Interviewer: The binder covers a surface of helices, strands and connecting loops on a RimI-like ribosomal protein S18 acetylase from Hydrotalea.

The target sequence, possibly one domain of the enzyme, is: MQNNIALPELSLRPCTPADSQFFYELKKLVLFHYVQAIWGWDEQVQQQFHADNFHPNQTQIILWQAQPVGTIELLEDNEKIFISSLYIHPDYQNKKIGSFLVQQQIHKAKASGKKVALEVLRLNTRAQKLYSALGFVTIPNNDTIKLYMQNNCTS

The starting minibinder, 64 residues long, is: MHLSDEEFRRKFRKYFRRVIRRYLHRELGAPPDLTEAEALRKYPEEELRAALEGFLSEFRTAGG

Co-folded model of the target and the binder:
Amino acid sequence: MQNNIALPELSLRPCTPADSQFFYELKKLVLFHYVQAIWGWDEQVQQQFHADNFHPNQTQIILWQAQPVGTIELLEDNEKIFISSLYIHPDYQNKKIGSFLVQQQIHKAKASGKKVALEVLRLNTRAQKLYSALGFVTIPNNDTIKLYMQNNCTS
Amino acid sequence: MHLSDEEFRRKFRKYFRRVIRRYLHRELGAPPDLTEAEALRKYPEEELRAALEGFLSEFRTAGG
Repeated sequence: MQNNIALPELSLRPCTPADSQFFYELKKLVLFHYVQAIWGWDEQVQQQFHADNFHPNQTQIILWQAQPVGTIELLEDNEKIFISSLYIHPDYQNKKIGSFLVQQQIHKAKASGKKVALEVLRLNTRAQKLYSALGFVTIPNNDTIKLYMQNNCTS
Repeated sequence: MHLSDEEFRRKFRKYFRRVIRRYLHRELGAPPDLTEAEALRKYPEEELRAALEGFLSEFRTAGG
């Protein structure tokens, strides 16, 4: 009996410039209501913002049964693995893909004596609860939009 | 995120009319036709900086 050890449908590949439109549409699907609530959504601004900030070399495309369903961006230094962004298409959020990928980073960090850190929108209470359940705690900061959360990876 | 003075000036000008002015209007009751010069006179730079930096950091989140 296997207790969710693997997700055989799940794989990752490097992001390339050809993925730009997919990444934009995914960010729009995931972030629209937060951005609308805080600043309002302006399509021209968001397209330009994406063009200015699209840096594919630190991003991986998340595939479910070979279909692009998400993105994850990871930055690593001597002290921590930082999950700079993690977006999962809404139709695939009930498959524990995000949870699985974050747990992989926790295991990797523990093996190398590092922490895992991330930022999550203050308005995104669902994600905050998920990360708390995985052992992340909020570290106080001055950012009125995002929380900084960290897992020390000590069992 | 902390922008240098030069980066702040450049990005504030770039995003003022479509992002920052709308934010100031909706959240602080500023006139909808507020100019960039008027905004710089009426609001502390620290507050304008926080609004811009909050907007610029929105896509870097583990929320998906």

How do they fit together?

Designer: The binder's helices lie against the target's Trp39, Val45 and Phe49, while its tail runs along strands that carry the target's Ser84, Leu86 and Glu119. The structures and all effects on binding come from a prediction model, so they are presumably sensible guesses, but none is measured.

Interviewer: Binder Lys14, in the first helix, forms a salt bridge with target Asp52. What does K14Y do?

Designer: It gives a poorer predicted binder than the start, with no reliable placement on the target. Tyrosine has no positive charge to pair with aspartate, which may explain the loss.

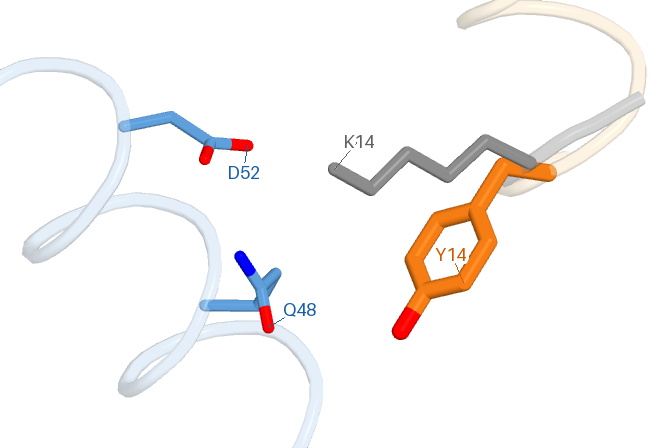
K14Y near target Gln48 and Asp52, with the old side chain in gray, the new one in orange and target residues in blue. Dashes in these pictures mark polar contacts in a single prediction; some don't hold up in repeat predictions, and the text doesn't count them.

Interviewer: Binder Ala51, in the fourth helix, just grazes target Trp39. How about A51D?

Designer: That design is a poorer predicted binder, and its position is uncertain. A charged carboxylate may be hard to accommodate so near an aromatic ring.

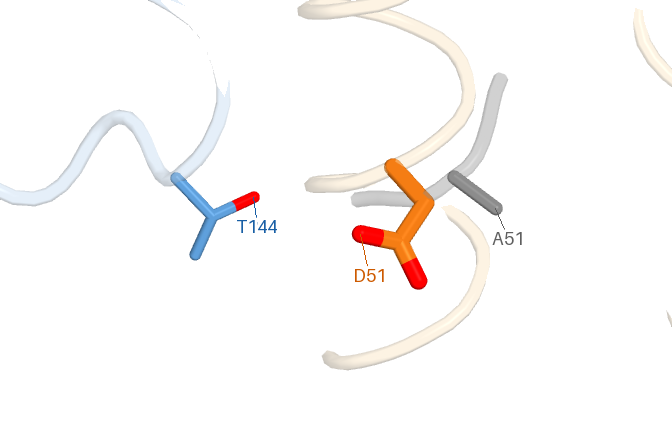
A51D laid onto the earlier design's pose, with target Thr144.

Interviewer: Y15M replaces a first-helix tyrosine that rests on target Val45. What happens?

Designer: Predicted binding is poorer, and no dependable arrangement emerges. Methionine is hydrophobic, but its flexible chain may be a weak substitute for a broad, rigid ring.

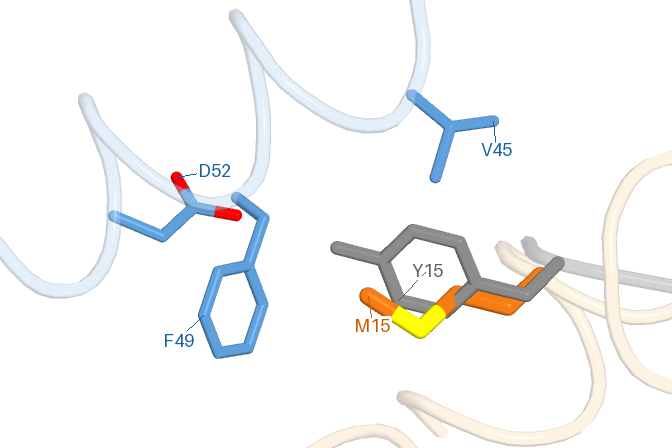
Y15M with target Val45, Phe49 and Asp52.

Interviewer: Binder Leu56, in the fourth helix, leans on target Phe49. And L56V?

Designer: As a predicted binder it is about level with the start. Valine still touches Phe49, so a smaller branched hydrophobic group seems sufficient. The swap is not kept.

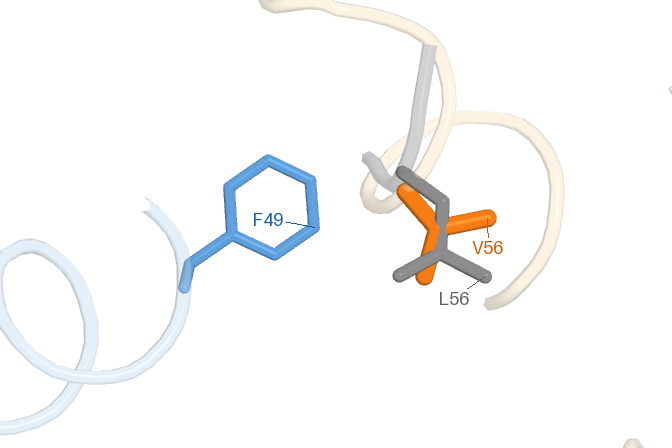
L56V beside target Phe49.

Interviewer: Its binder neighbour Phe55 sits against target Trp39, Val45 and Phe49. What comes of F55Y?

Designer: A poorer predicted binder, which cannot be placed with confidence. Tyrosine adds only a hydroxyl, so this nonpolar patch may lack the room or a hydrogen-bond partner for it.

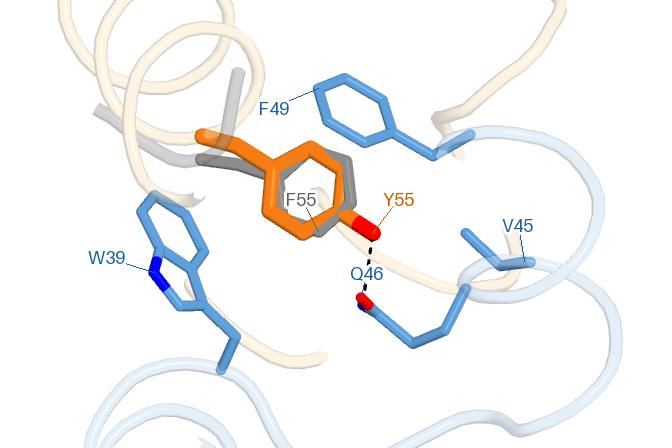
F55Y among target Trp39, Val45, Gln46 and Phe49.

Interviewer: What about F55K, replacing that ring in the same patch?

Designer: This too is a poorer predicted binder, with its placement unresolved. Lysine removes the ring and brings a charge into oily surroundings. Both swaps suggest that polar groups are unwelcome here.

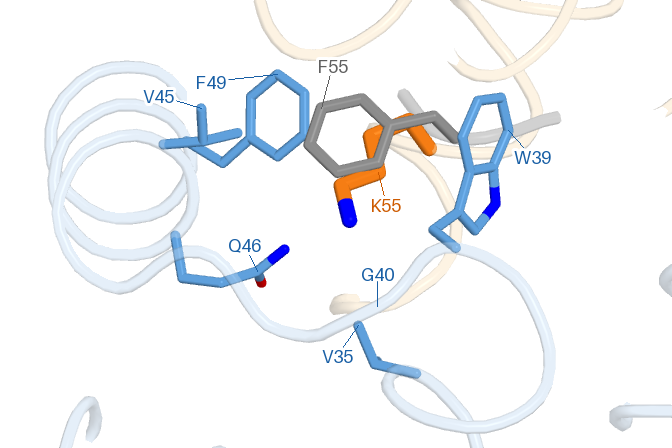
F55K with nearby target residues, including Trp39, Val45 and Phe49.

Interviewer: Y15R returns to the binder tyrosine on target Val45. How does it fare?

Designer: The design is a poorer predicted binder, without trustworthy contacts. Since neither arginine nor methionine stands in for tyrosine, the ring's shape probably matters. The start remains the best design so far.

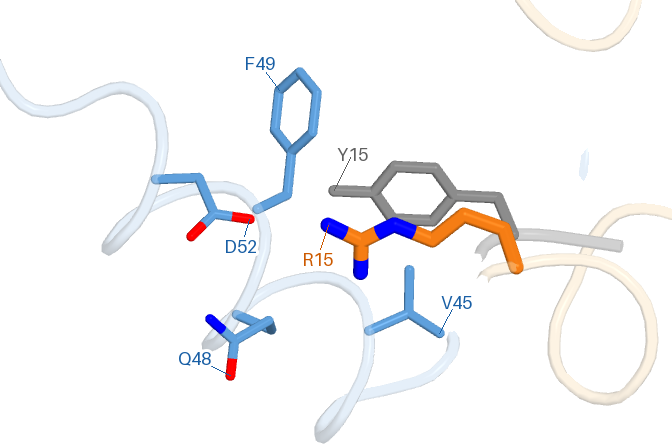
Y15R laid onto the earlier design's pose, with target Val45, Gln48, Phe49 and Asp52.

Interviewer: Binder Ala37, in the third helix, has no consistent contact with the target. What does A37E do?

Designer: It makes a better predicted binder and becomes the best design so far. The glutamate has no lasting target partner either, so the contacts don't explain the gain.

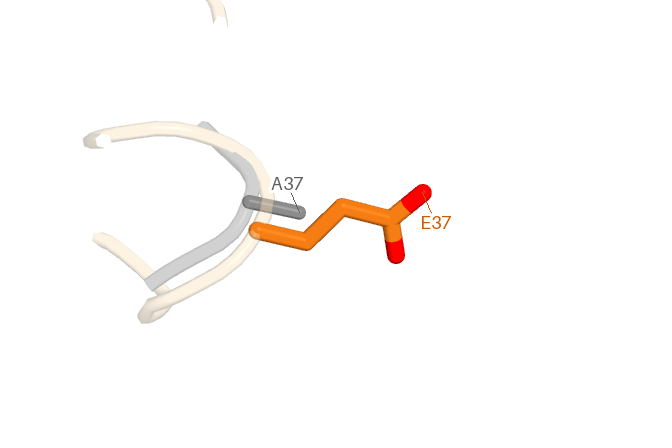
A37E, with no target residue close enough to be drawn.

Interviewer: With A37E carried forward, L56A shortens the binder leucine that touches target Phe49. What is the result?

Designer: A far poorer predicted binder, with no reliable bound position. Valine is tolerated here, so the likely problem is that alanine's lone methyl offers too little hydrophobic bulk.

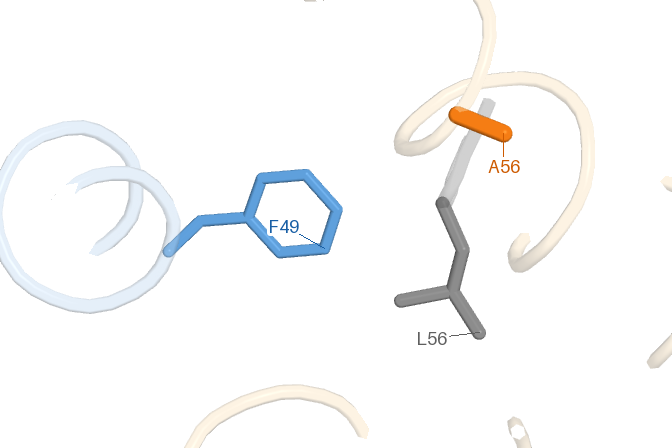
L56A beside target Phe49.

Interviewer: In the binder's tail, Ala62 nestles against target Leu118 and Tyr131 and makes a backbone-to-backbone hydrogen bond with target Glu119. How about A62S?

Designer: Serine makes it a poorer predicted binder, and the fit becomes uncertain. Its backbone could form the same bond, so I suspect the cost lies in putting a hydroxyl into a snug, largely nonpolar spot.

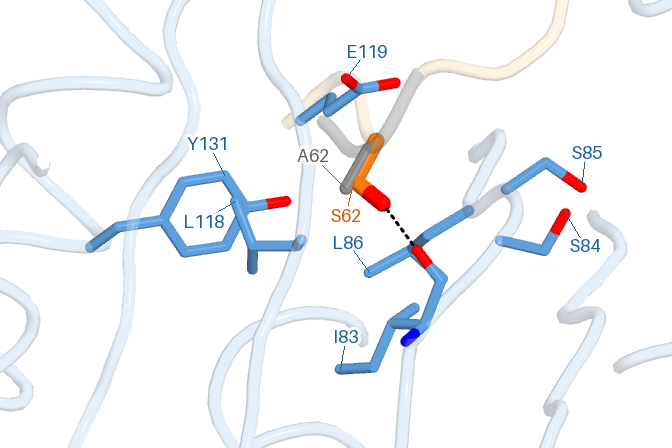
A62S with surrounding target residues, including Leu118, Glu119 and Tyr131.

Interviewer: Binder Phe55 still touches target Trp39, Val45 and Phe49. What does F55Y do now that A37E is present?

Designer: Against the best design so far, it is a far poorer predicted binder. Again there is no convincing placement, which supports the idea that this patch disfavors the hydroxyl.

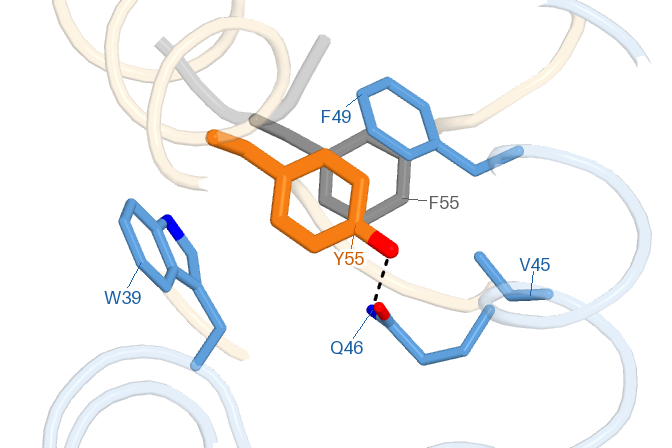
F55Y in the A37E design, with target Trp39, Val45, Gln46 and Phe49.

Interviewer: The tail's Thr61 pairs its backbone with those of target Ser84 and Leu86, touches target Tyr87 and hydrogen-bonds to the backbone of target Leu121. And T61V?

Designer: Predicted binding is essentially unchanged, so threonine stays. Valine keeps the backbone pairing and trades the other contacts for packing against target Leu31, Leu121 and Lys146. Binder Arg60 also loses its backbone hydrogen bond to that lysine. The new packing may roughly offset the lost bonds.

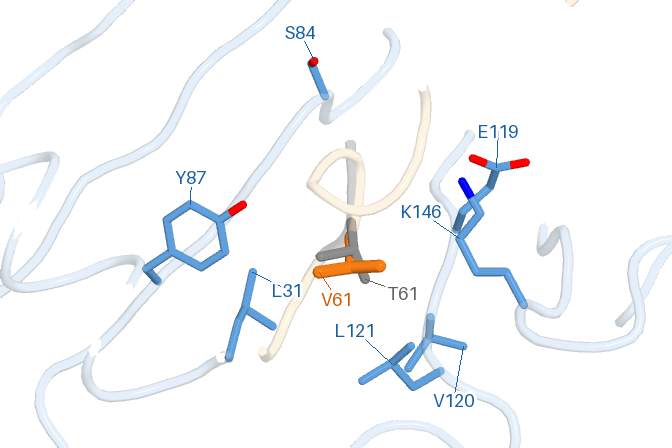
T61V with target residues including Leu31, Tyr87, Leu121 and Lys146.

Interviewer: Binder Glu27, in the second helix, has no regular partner on the target. What happens with E27Q?

Designer: The result is a better predicted binder, and the swap joins A37E. Gln27 hydrogen-bonds to the backbones of target Ala37 and Ile38 and rests against that isoleucine. Its amide can donate hydrogen bonds to backbone carbonyls, as a charged glutamate cannot, which plausibly explains the gain.

Elsewhere, binder Arg22 and Ala51 gain contacts with target Trp39, and binder Arg26 with target Gly40. Binder Arg60 leaves target Phe82, and binder Thr61 loses its bond to target Leu121.

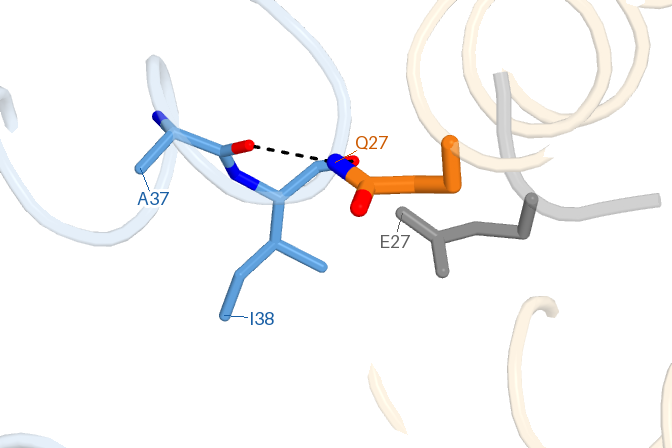
E27Q beside target Ala37 and Ile38.

Interviewer: Binder Glu58, where the tail begins, hydrogen-bonds to target Gln46. What happens with E58Q?

Designer: This is a far better predicted binder, and the new best design so far. Gln58 keeps that bond, lies against target Trp39 and adds a backbone hydrogen bond to target Tyr34. A neutral amide probably settles beside these aromatic residues more easily than a charge does.

Shifts nearby may contribute. Binder Phe59, Arg60 and Thr61 gain packing against target Trp41, Phe82 and Leu31 respectively, although binder Arg26, Phe55 and Ser57 lose contacts with target Gly40, Val45 and Lys146, in that order.

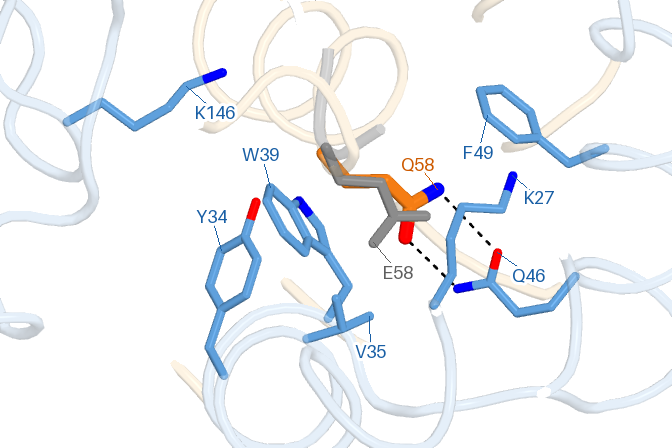
E58Q with target residues including Tyr34, Trp39 and Gln46.

Interviewer: Q58M replaces that glutamine, which contacts target Tyr34, Trp39 and Gln46. How does it compare?

Designer: It is a poorer predicted binder, so glutamine stays. Methionine lies against target Val35, Trp39 and Leu121 but lacks the hydrogen bonds. Binder Phe55 trades target Phe49 for Val45, binder Leu56 picks up Phe49, and binder Arg60 leaves target Phe82 and Ser84. Removing the charge is apparently only part of the story: position 58 seems to prefer a neutral group that also forms hydrogen bonds.

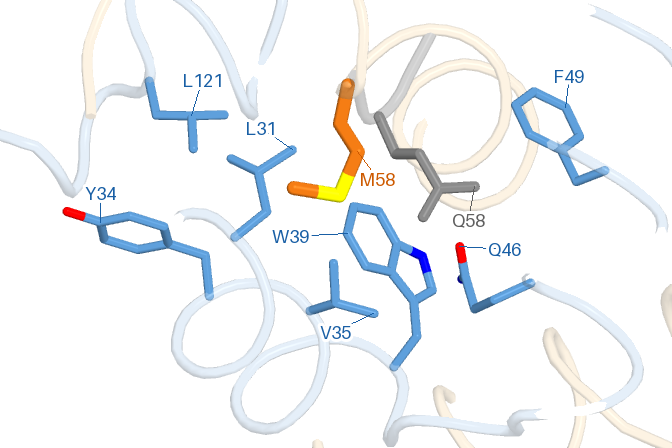
Q58M with target residues including Val35, Trp39, Gln46 and Leu121.

Interviewer: Binder Arg22, in the second helix, now rests on target Trp39. What does R22Q do?

Designer: It yields a comparable predicted binder and is not adopted. Gln22 only brushes Trp39, while binder Arg26 regains contact with target Gly40. Either Arg22's packing adds little, or the new contact compensates.

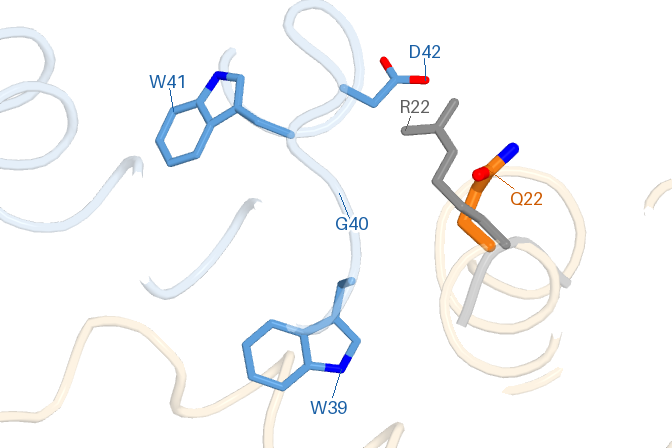
R22Q with target Trp39, Gly40, Trp41 and Asp42.

Interviewer: Which design is best overall?

Designer: A37E+E27Q+E58Q, a far better predicted binder than the start, with a confidently modelled interface.

Its sequence is: MHLSDEEFRRKFRKYFRRVIRRYLHRQLGAPPDLTEEEALRKYPEEELRAALEGFLSQFRTAGG

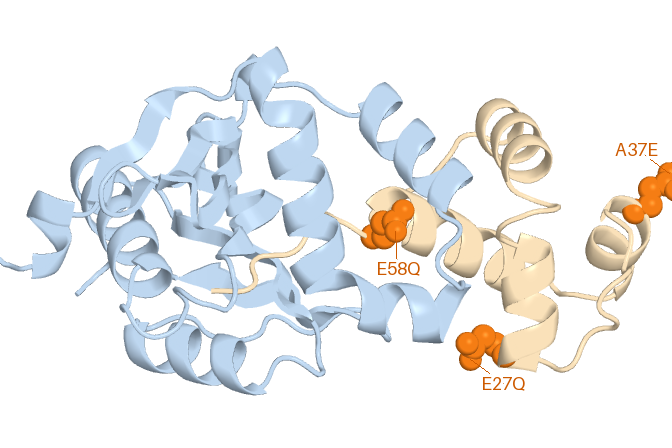
The whole final complex, with the target in pale blue, the binder in pale orange and the side chains of A37E+E27Q+E58Q as orange spheres.

Interviewer: So what does this target want from a binder?

Designer: The predictions favor neutral, hydrogen-bonding glutamines at binder positions 27 and 58, the former reaching the target backbone at Ala37 and Ile38, the latter beside target Trp39 and Gln46. For the target's hydrophobic patch of Trp39, Val45 and Phe49, they favor binder Phe55, Tyr15 and a branched hydrophobic residue at 56. They also prefer binder Lys14 opposite target Asp52 and, for unclear reasons, binder Glu37.

The modelled tail holds the target's strands through backbone hydrogen bonds, with the small Ala62 tucked in. Binder Phe59 packs extensively too, though no swap tests it. Binder positions 61 and 22 allow some latitude, accepting valine and glutamine respectively.

In the binder, the predictions argue against a hydroxyl at 55 or 62, lysine at 55, aspartate at 51, and alanine at 56. They also disfavor giving up the charge at 14, the ring at 15 or the amide at 58.